Side-chain swaps in a minibinder against spore protein SP21

The target was spore protein SP21 from Chloroflexota, possibly a single domain of it.

Target sequence: MDEFERAFERFESQMERLLQDILTRQRWMLRHGNAWRPPTDVYETDEAVVVRVEIAGLNPEDVLVALHDRWLVISGYRHDPTPKVAYHQLEIHYGEFHVEVYLPWALDADAAQAVYRDGFLIVTLPKKPPLTITVRTPRRLQVGR

Starting binder, a 68-residue minibinder: MEKLENIKIKMKKVSENQLNVFITTEDDGKPFNLIILIPADKKITDKIIKRIVKALEKKLGVEVELIS

Predicted starting complex, target first:
Amino acid sequence: MDEFERAFERFESQMERLLQDILTRQRWMLRHGNAWRPPTDVYETDEAVVVRVEIAGLNPEDVLVALHDRWLVISGYRHDPTPKVAYHQLEIHYGEFHVEVYLPWALDADAAQAVYRDGFLIVTLPKKPPLTITVRTPRRLQVGR
Amino acid sequence: MEKLENIKIKMKKVSENQLNVFITTEDDGKPFNLIILIPADKKITDKIIKRIVKALEKKLGVEVELIS
């Protein structure tokens, strides 16, 4: 199987699954009772709101990022890589994970990007430009810095 | 309540080895956006990705485009 056929089968399978999930609305809304929550920061730059998730050992194909009605949902599955006969200490979470974050900003969701790098999933949502409104400055003085 | 409307699929290479696939639509008048991450190693060239985009658009019957 050449590289195009292998890549196409993977993309087609992913796309068909996602389209089915969208049509049923179940995957992005579903919160499993045992899903764990990775450490997550939400921070703001001049140009964007950024959601940064600490989740090492993730296969990026196993994550879904959804934005609907100002809610950002990040869900997926982190695989335990090896069969084991026993644990003697168990602290690392595996299996299904889920993050929900409310983003009240006016964001350009169509320009969003998601990158997985160095054990972090980084979702960047650009801010929409504000509307220009002519507002007369009230009696408040301009304060220097 | 209402069916999803104006489904579009966009693909963008976001790093040397990662591709974002965006599904954008509206659900009951509200924006609905999904992003998945697909490996796009060096063997998956821009030429191959453009072929995949054309094939997916034809097979799925929805607009698919590659974004630079």
């Amino acid at each position: 199987m050449d590289e195009f056929e292998r890549a196409f089968e993977r993309f087609e399978s992913q796309m068909e699954r996602l389209l089915q999930d969208i049509l049923t609305r179940q995957r992005w809304m579903l919160r499993h009772g045992n899903a764990w929550r990775p450490p997550t920061d939400v921070y703001e730059t001049d140009e964007a709101v950024v959601v940064r998730v600490e989740i090492a050992g993730l296969n990026p194909e196993d994550v879904l990022v959804a934005l609907h009605d100002r809610w950002l949902v990040i869900s997926g599955y982190r695989h335990d890589p090896t069969p084991k006969v026993a644990y003697h200490q168990l602290e690392i979470h595996y299996g299904e994970f889920h993050v929900e974050v409310y983003l009240p900003w006016a964001l350009d969701a169509d320009a969003a990007q998601a990158v997985y790098r160095d054990g972090f999933l980084i979702v960047t949502l650009p801010k929409k430009p504000p509307l220009t409104i002519t507002v007369r400055t009230p009696r408040r003085l301009q304060v220097g810095r | 309540m209402e069916k999803l409307e104006n489904i579009k699929i966009k693909m963008k290479k976001v790093s040397e080895n990662q591709l974002n696939v965006f599904i954008t639509t509206e659900d009951d008048g509200k924006p609905f956006n999904l992003i998945i991450l697909i490996p796009a190693d060096k063997k998956i060239t821009d030429k191959i990705i453009k072929r995949i985009v054309k094939a997916l658009e034809k097979k799925l019957g929805v607009e698919v485009e590659l974004i630079s």

Every structure and every effect on binding described here was predicted by computation, and none was measured.

1. The first round made the binder swaps L4K, K12I, L19F and A55L, and predicted binding was essentially unchanged. Binder position 4 lost its contact with target I22, and position 19 its contact with target F11. On the binder's helix, A55 had rested against target F8, whereas the longer leucine met target E12 and M15. Lost and added packing may have cancelled out. The starting design remained the running best.

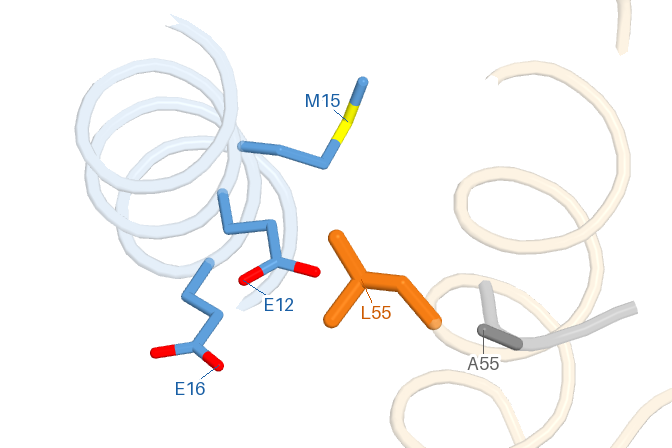
A55L near target E12, M15 and E16, with the old side chain gray, the new one orange and target residues blue, as in all the close-ups. Each close-up shows one of several predicted models, with close polar atoms joined by dashes; the text counts only contacts that most of the models share.

2. Q18M, N20Q and P39Q together brought a large predicted loss and were discarded. The variant had no reliable placement on the target. Binder Q18 and N20 had hydrogen-bonded to the backbone of target Y116 and A114, respectively, and binder P39 had lain against target E61. Methionine lacks glutamine's amide, and glutamine at 20 holds its amide farther out than asparagine, so both bonds may have been disrupted.

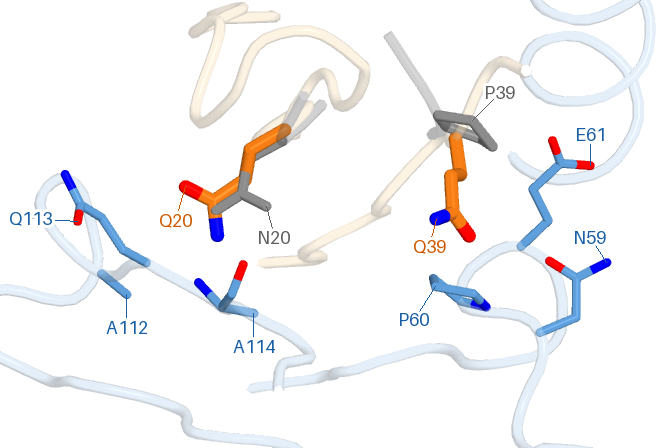
N20Q and P39Q overlaid on the earlier pose, near target P60, E61, Q113 and A114.

3. The swaps I7L, P31A, N33W and L37A were predicted to diminish binding greatly, leaving no trustworthy model of the complex. Binder L37 had occupied a largely hydrophobic patch formed by target P60, A114, V115, Y116 and L121, which alanine would leave mostly empty. Tryptophan might also have crowded position 33, where the binder's backbone paired with target L67. Neither explanation was tested alone.

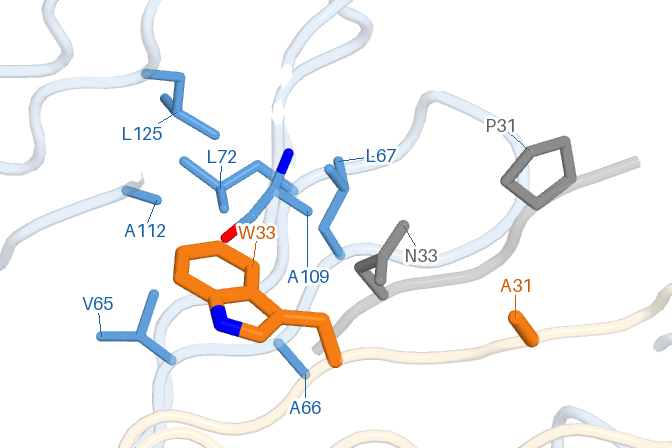
N33W and P31A near target V65, L67, A109 and A112.

4. Combining K12A, L34E, I52L and K59V gave a large predicted loss, with no dependable bound arrangement. Binder L34 had sat among target I22, L64 and A66, a nonpolar setting where a glutamate would probably pay heavily for shedding its water. The set also removed the salt bridge from binder K59 to target E12 and reshaped binder I52, which had touched target F8 and F11.

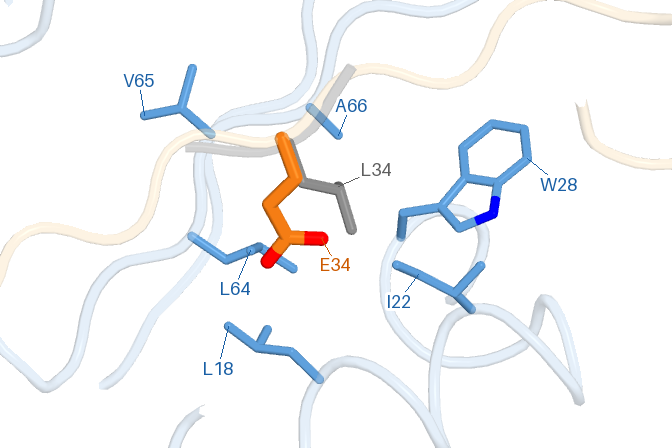
L34E overlaid on the earlier pose, near target L18, I22, L64 and A66.

5. With I23L, K30L, L37M and L56Y, predicted binding stayed about level, and the running best stood. Binder M37 covered much the same patch as leucine, adding target V63 and losing Y116, which suggested that a flexible hydrophobic side chain could serve there. Binder L30 gave up the salt bridge to target D69 but lay against H68 and D69. Binder Y56 kept the contact with target M15, reached L19 and hydrogen-bonded to the target helix's backbone.

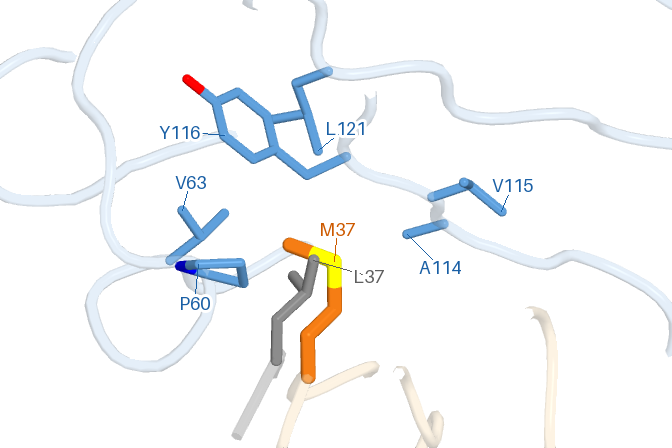
L37M among target P60, V63, A114, V115 and L121.

6. A large predicted loss followed from E2S, Q18M, L37K and L60N, and the variant could not be placed with any certainty. Lysine brought a charge to the hydrophobic patch that binder L37 had filled, while asparagine made polar the binder side chain that had touched target L19. Either mismatch could have contributed, as could the removal of binder Q18's hydrogen bond.

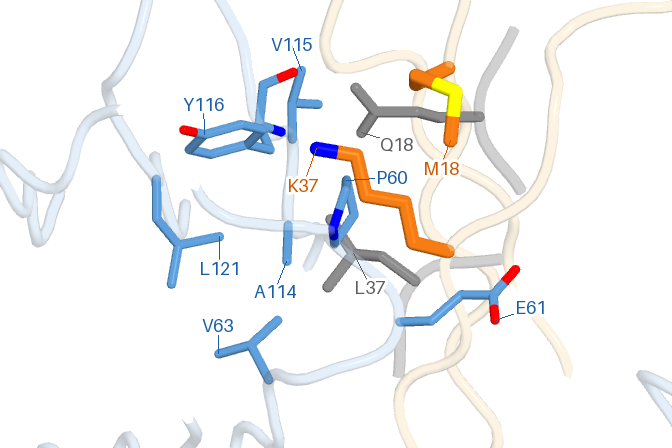
L37K and Q18M overlaid on the earlier pose, near target P60, A114, Y116 and L121.

7. The set K12N, I38V, R51K and K59E made little difference to predicted binding and was not kept. Binder position 59 exchanged its salt bridge with target E12 for a place beside the like-charged target E16. The smaller binder V38 no longer reached target F11, and position 51 shifted from target F4 to F8. The contacts did not explain why these apparent costs were tolerated.

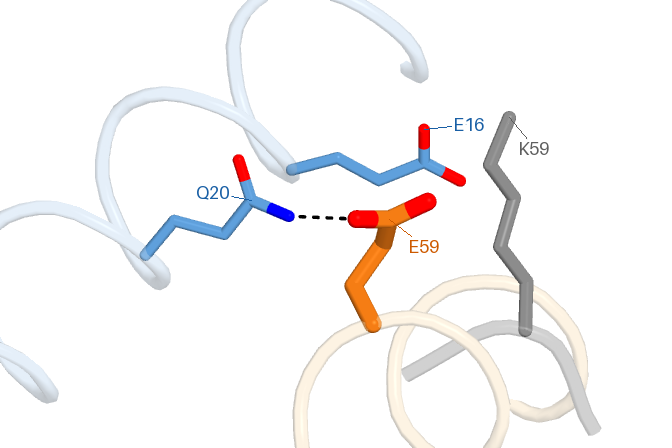
K59E near target E16 and Q20, with the old binder overlaid on the new pose.

8. F22Y, I35S, I36E and I38A were predicted to diminish binding sharply, and no credible complex emerged. Most of these swaps fell on the binder's third strand, where I35 had paired its backbone with target V65, I36 had touched target M15 and L18, and I38 had met target F11. Replacing these isoleucines with small or charged residues probably stripped away packing and may have destabilized the strand itself.

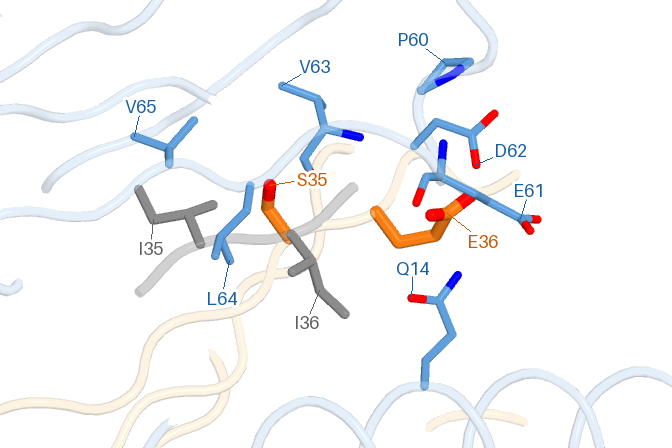
I36E and I35S overlaid on the earlier pose, near target V63, L64 and V65.

9. F32L, N33I, I38V and K59E were predicted to boost binding, and all were carried forward in a new running best. Binder I33 kept the backbone hydrogen bond to target L67 and added side-chain contacts with target A109 and D110. Binder L32 preserved phenylalanine's contacts with target I22 and H68. Because I38V and K59E had also appeared in the neutral round 7, the swaps at 32 and 33 were the likelier source of the gain, though neither was isolated. Isoleucine suits a strand and offers more nonpolar surface than asparagine.

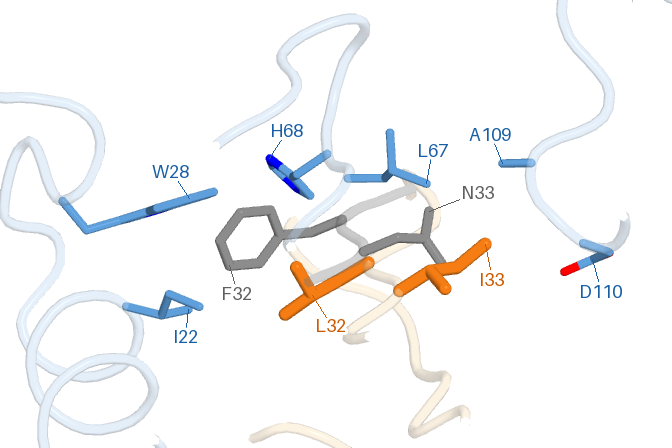
N33I and F32L near target I22, L67, H68, A109 and D110.

10. Applied to this running best, K30E, I36A and A55L produced a predicted loss and were dropped. Binder E30 could not keep lysine's salt bridge to target D69, and binder A36 retained target F11 but lost L64. Binder L55 reached target M15 and E16, while V14 came away from target Q113 and V115. Since leucine at 30 had been tolerated in round 5, any cost there may have come from the negative charge more than from the missing bridge.

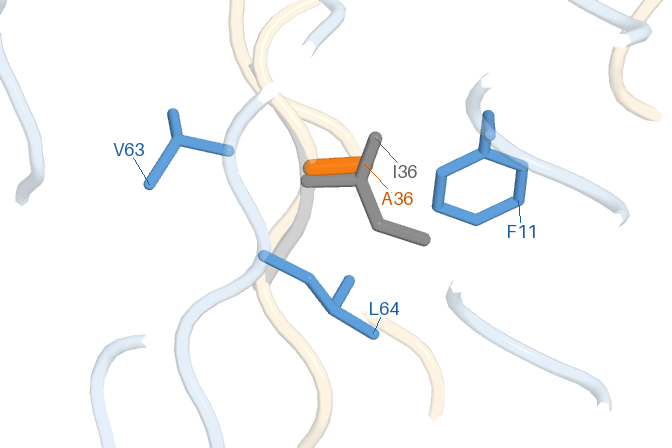
I36A near target F11, V63 and L64.

11. The swaps Q18I, K47R, R51V and L60I led to a large predicted loss. Binder I18 lacked the hydrogen bond to target Y116, V51 lacked arginine's salt bridge to target E12, and I60 only grazed target L23, where leucine had packed. Binder R47 gained a salt bridge to target E5, but I48 moved from target F4 to F11. The binder's helix may therefore have settled into a less favorable position.

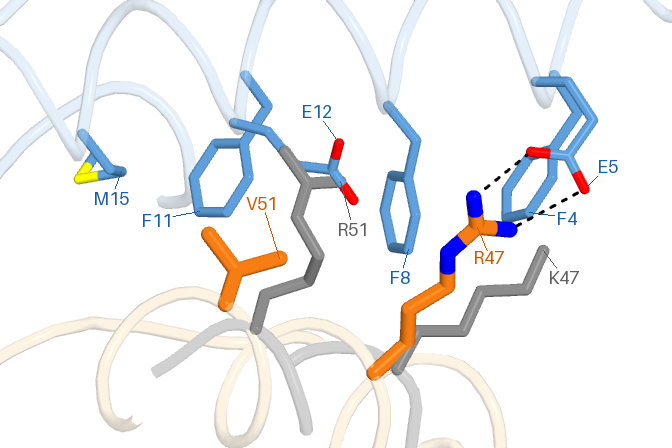
R51V and K47R near target E5, F8, F11 and E12, with the old binder overlaid on the new pose.

12. V14W, D27S and I33L were predicted to diminish binding, so the running best was retained. Binder W14 touched target V115 but no longer Q113. Binder L33 kept its backbone bond to target L67 and its contact with A109, but lost D110, while S27 preserved the backbone bond to target H68. These modest changes hinted that the β-branched valine and isoleucine fitted their strand positions better.

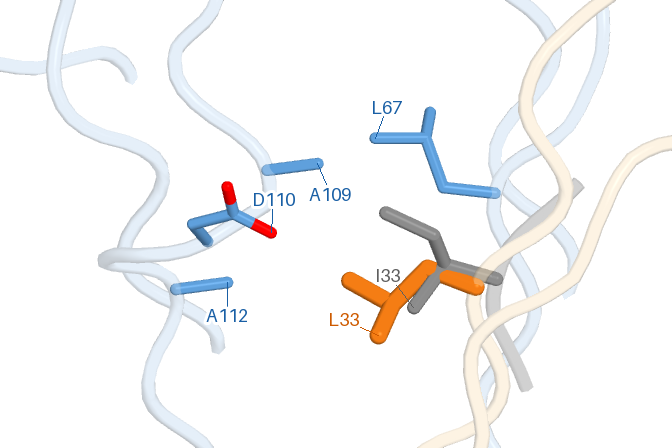
I33L near target L67, A109, D110 and A112.

13. For V14I, N20F, I36V and L37I, the result was a large predicted loss. Binder I37 withdrew from target A114, V115 and L121, keeping P60 and forming a backbone bond with E61. Binder F20 covered the vacated surface but lacked asparagine's hydrogen bond to target A114. The bond from binder Q18 to target Y116 also disappeared, and binder V36 lost target L64. Hydrophobic coverage alone was apparently no substitute for the earlier arrangement.

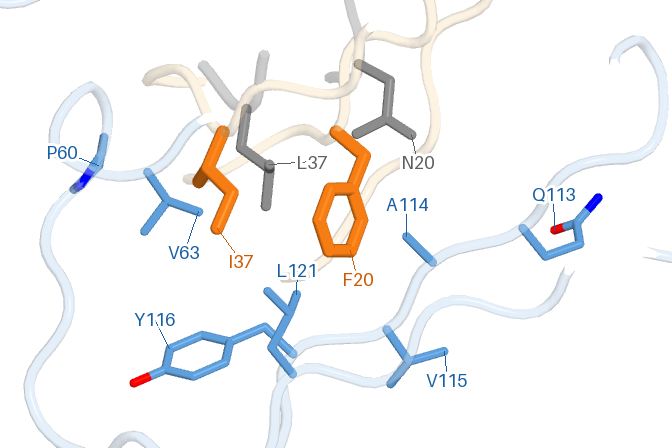
L37I and N20F near target P60, A114, V115, Y116 and L121.

14. P31G, I35V and R51L were predicted to diminish binding severely. Binder V35 kept both the backbone pairing and the packing with target V65, and G31 gained a backbone bond to target H68. Binder L51 lay against target F8, F11 and E12 without the salt bridge. Farther away, binder Q18 switched its hydrogen bonding from target Y116 to A112 and A114, and N20 lost its bond to A114. This suggested that the binder had slipped, although the local contacts did not show why.

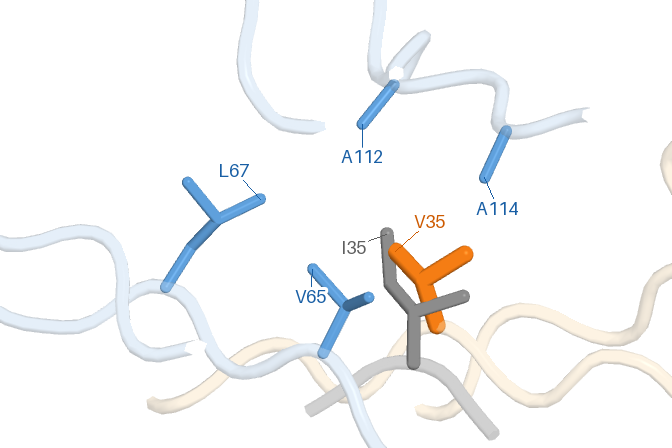
I35V near target V65, L67, A112 and A114.

15. Q18I, D27T and R51Y left predicted binding about where it was, and the running best did not change. Binder I18 touched target Y116 without a hydrogen bond, T27 lay against target H68, and Y51 kept target F8 while giving up the salt bridge to E12. Neither polar interaction seemed indispensable, so their removal alone was unlikely to explain the losses in earlier rounds.

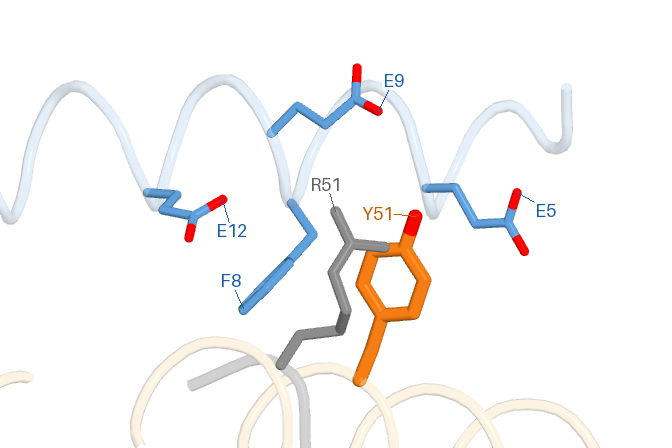
R51Y near target E5, F8, E9 and E12.

16. M1G, E2P and A55L yielded a predicted gain and were all carried into the new running best. Binder P2 took over the contact with target L23 from M1. In place of alanine's contact with target E12, binder L55 reached M15 and E16. Binder I23 also met target M15, and D27 regained a salt bridge to target R25 that had been lost in round 9. Leucine plausibly filled the space between the helices better, but A55L had accompanied no gain in rounds 1 and 10, so the credit belonged to the combination.

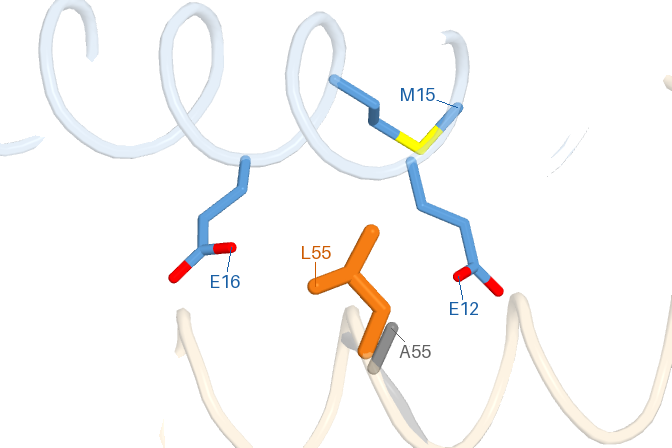
A55L near target E12, M15 and E16.

17. Introducing V14I, I23S, I33A and L60N caused a large predicted loss, and the binder's position became uncertain. In the running best, binder I23 had touched target M15, I33 had touched target A109, and L60 had touched target L23. Making all of them smaller or polar probably weakened several separate hydrophobic contacts at once.

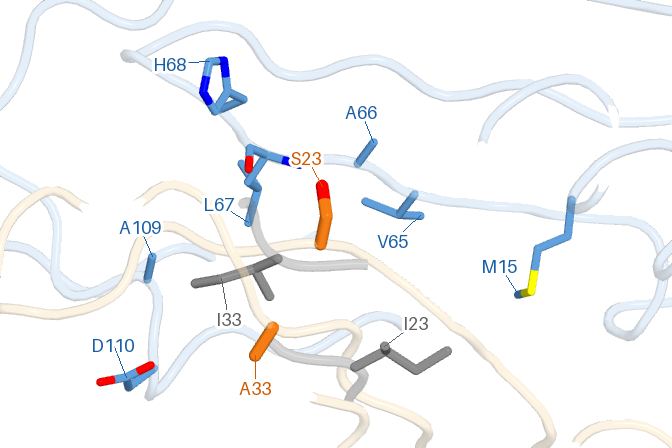
I23S and I33A overlaid on the earlier pose, near target M15, L67 and A109.

18. S15L, L34I and K47E were predicted to diminish binding greatly, with no reliable complex to inspect. Binder S15 had made no lasting target contact. Binder L34 had fitted against target L18 and A66, where isoleucine's branch near the backbone may have been awkward. K47E placed an acid where lysine had formed a salt bridge with target E5, possibly turning attraction into repulsion.

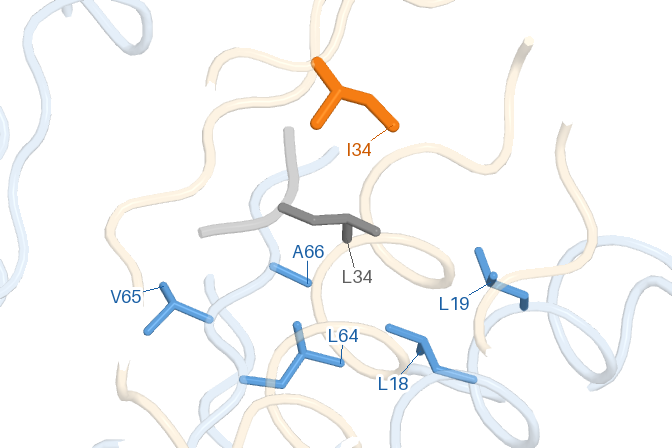
L34I overlaid on the earlier pose, near target L18, L64 and A66.

19. L4K, L37T and K47I gave a predicted loss and were not adopted. Binder T37 touched target P60 and E61 but fell short of A114, V115 and L121. Binder K4 lost leucine's contact with target L23, and I47 could not form the salt bridge to target E5. L4K had been tolerated in the earlier background of round 1, so the changes at 37 and 47 were the more plausible causes.

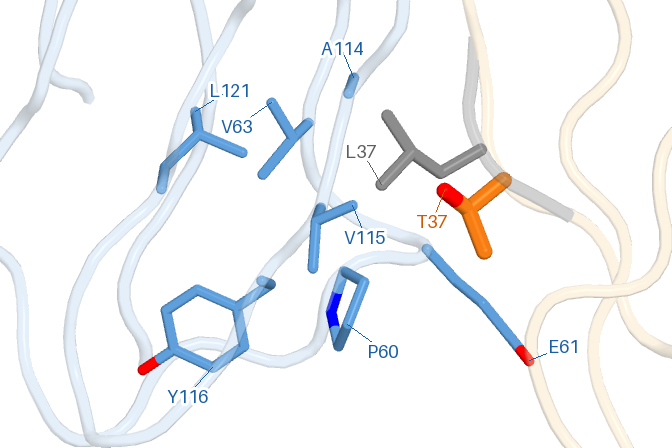
L37T near target P60, E61, A114, V115 and L121.

The best design overall came from round 16 and carried M1G, E2P, F32L, N33I, I38V, A55L and K59E. It showed a large predicted gain over the start, and its interface was modelled with confidence.

Final sequence: GPKLENIKIKMKKVSENQLNVFITTEDDGKPLILIILVPADKKITDKIIKRIVKLLEKELGVEVELIS

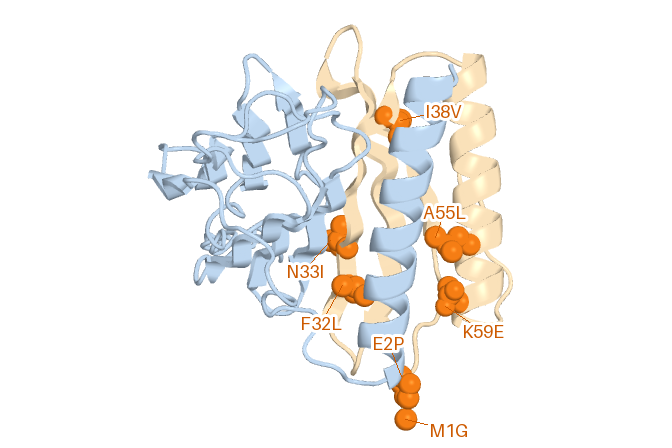
The whole final complex, with the target pale blue, the binder pale orange and the side chains that differ from the start as orange spheres.

Taken together, the predictions favored a binder whose third strand paired with the target's, through backbone bonds from binder 33 and 35 to target L67 and V65, and carried hydrophobic side chains from 32 to 37. The preferred residues were leucine at 32 against target I22, W28 and H68, isoleucine at 33 against A109, leucine at 34 against L18 and A66, and isoleucines at 35 and 36 against V65 and F11. Binder 37 did best with leucine or methionine reaching the patch of target P60, A114, V115 and L121. Beside it, the favored designs kept binder V14 against target V115 and N20 bonded to the backbone of target A114.

Along the target's helix, the predictions favored nonpolar side chains at binder 44 and 48 for target F4 and F8, at 23 and 55 for M15, and at 2 and 60 for L23. Binder K30, K47 and R51 complemented target D69, E5 and E12, although the bridges from 30 and 51 appeared replaceable. Since every swap was made alongside others, the warnings remain inferences. The predictions argued against small, charged or β-branched residues at binder 37, acids at 30, 34, 36 and 47, smaller side chains at 35 and 36, and polar residues in place of the hydrophobic ones at 23 and 60.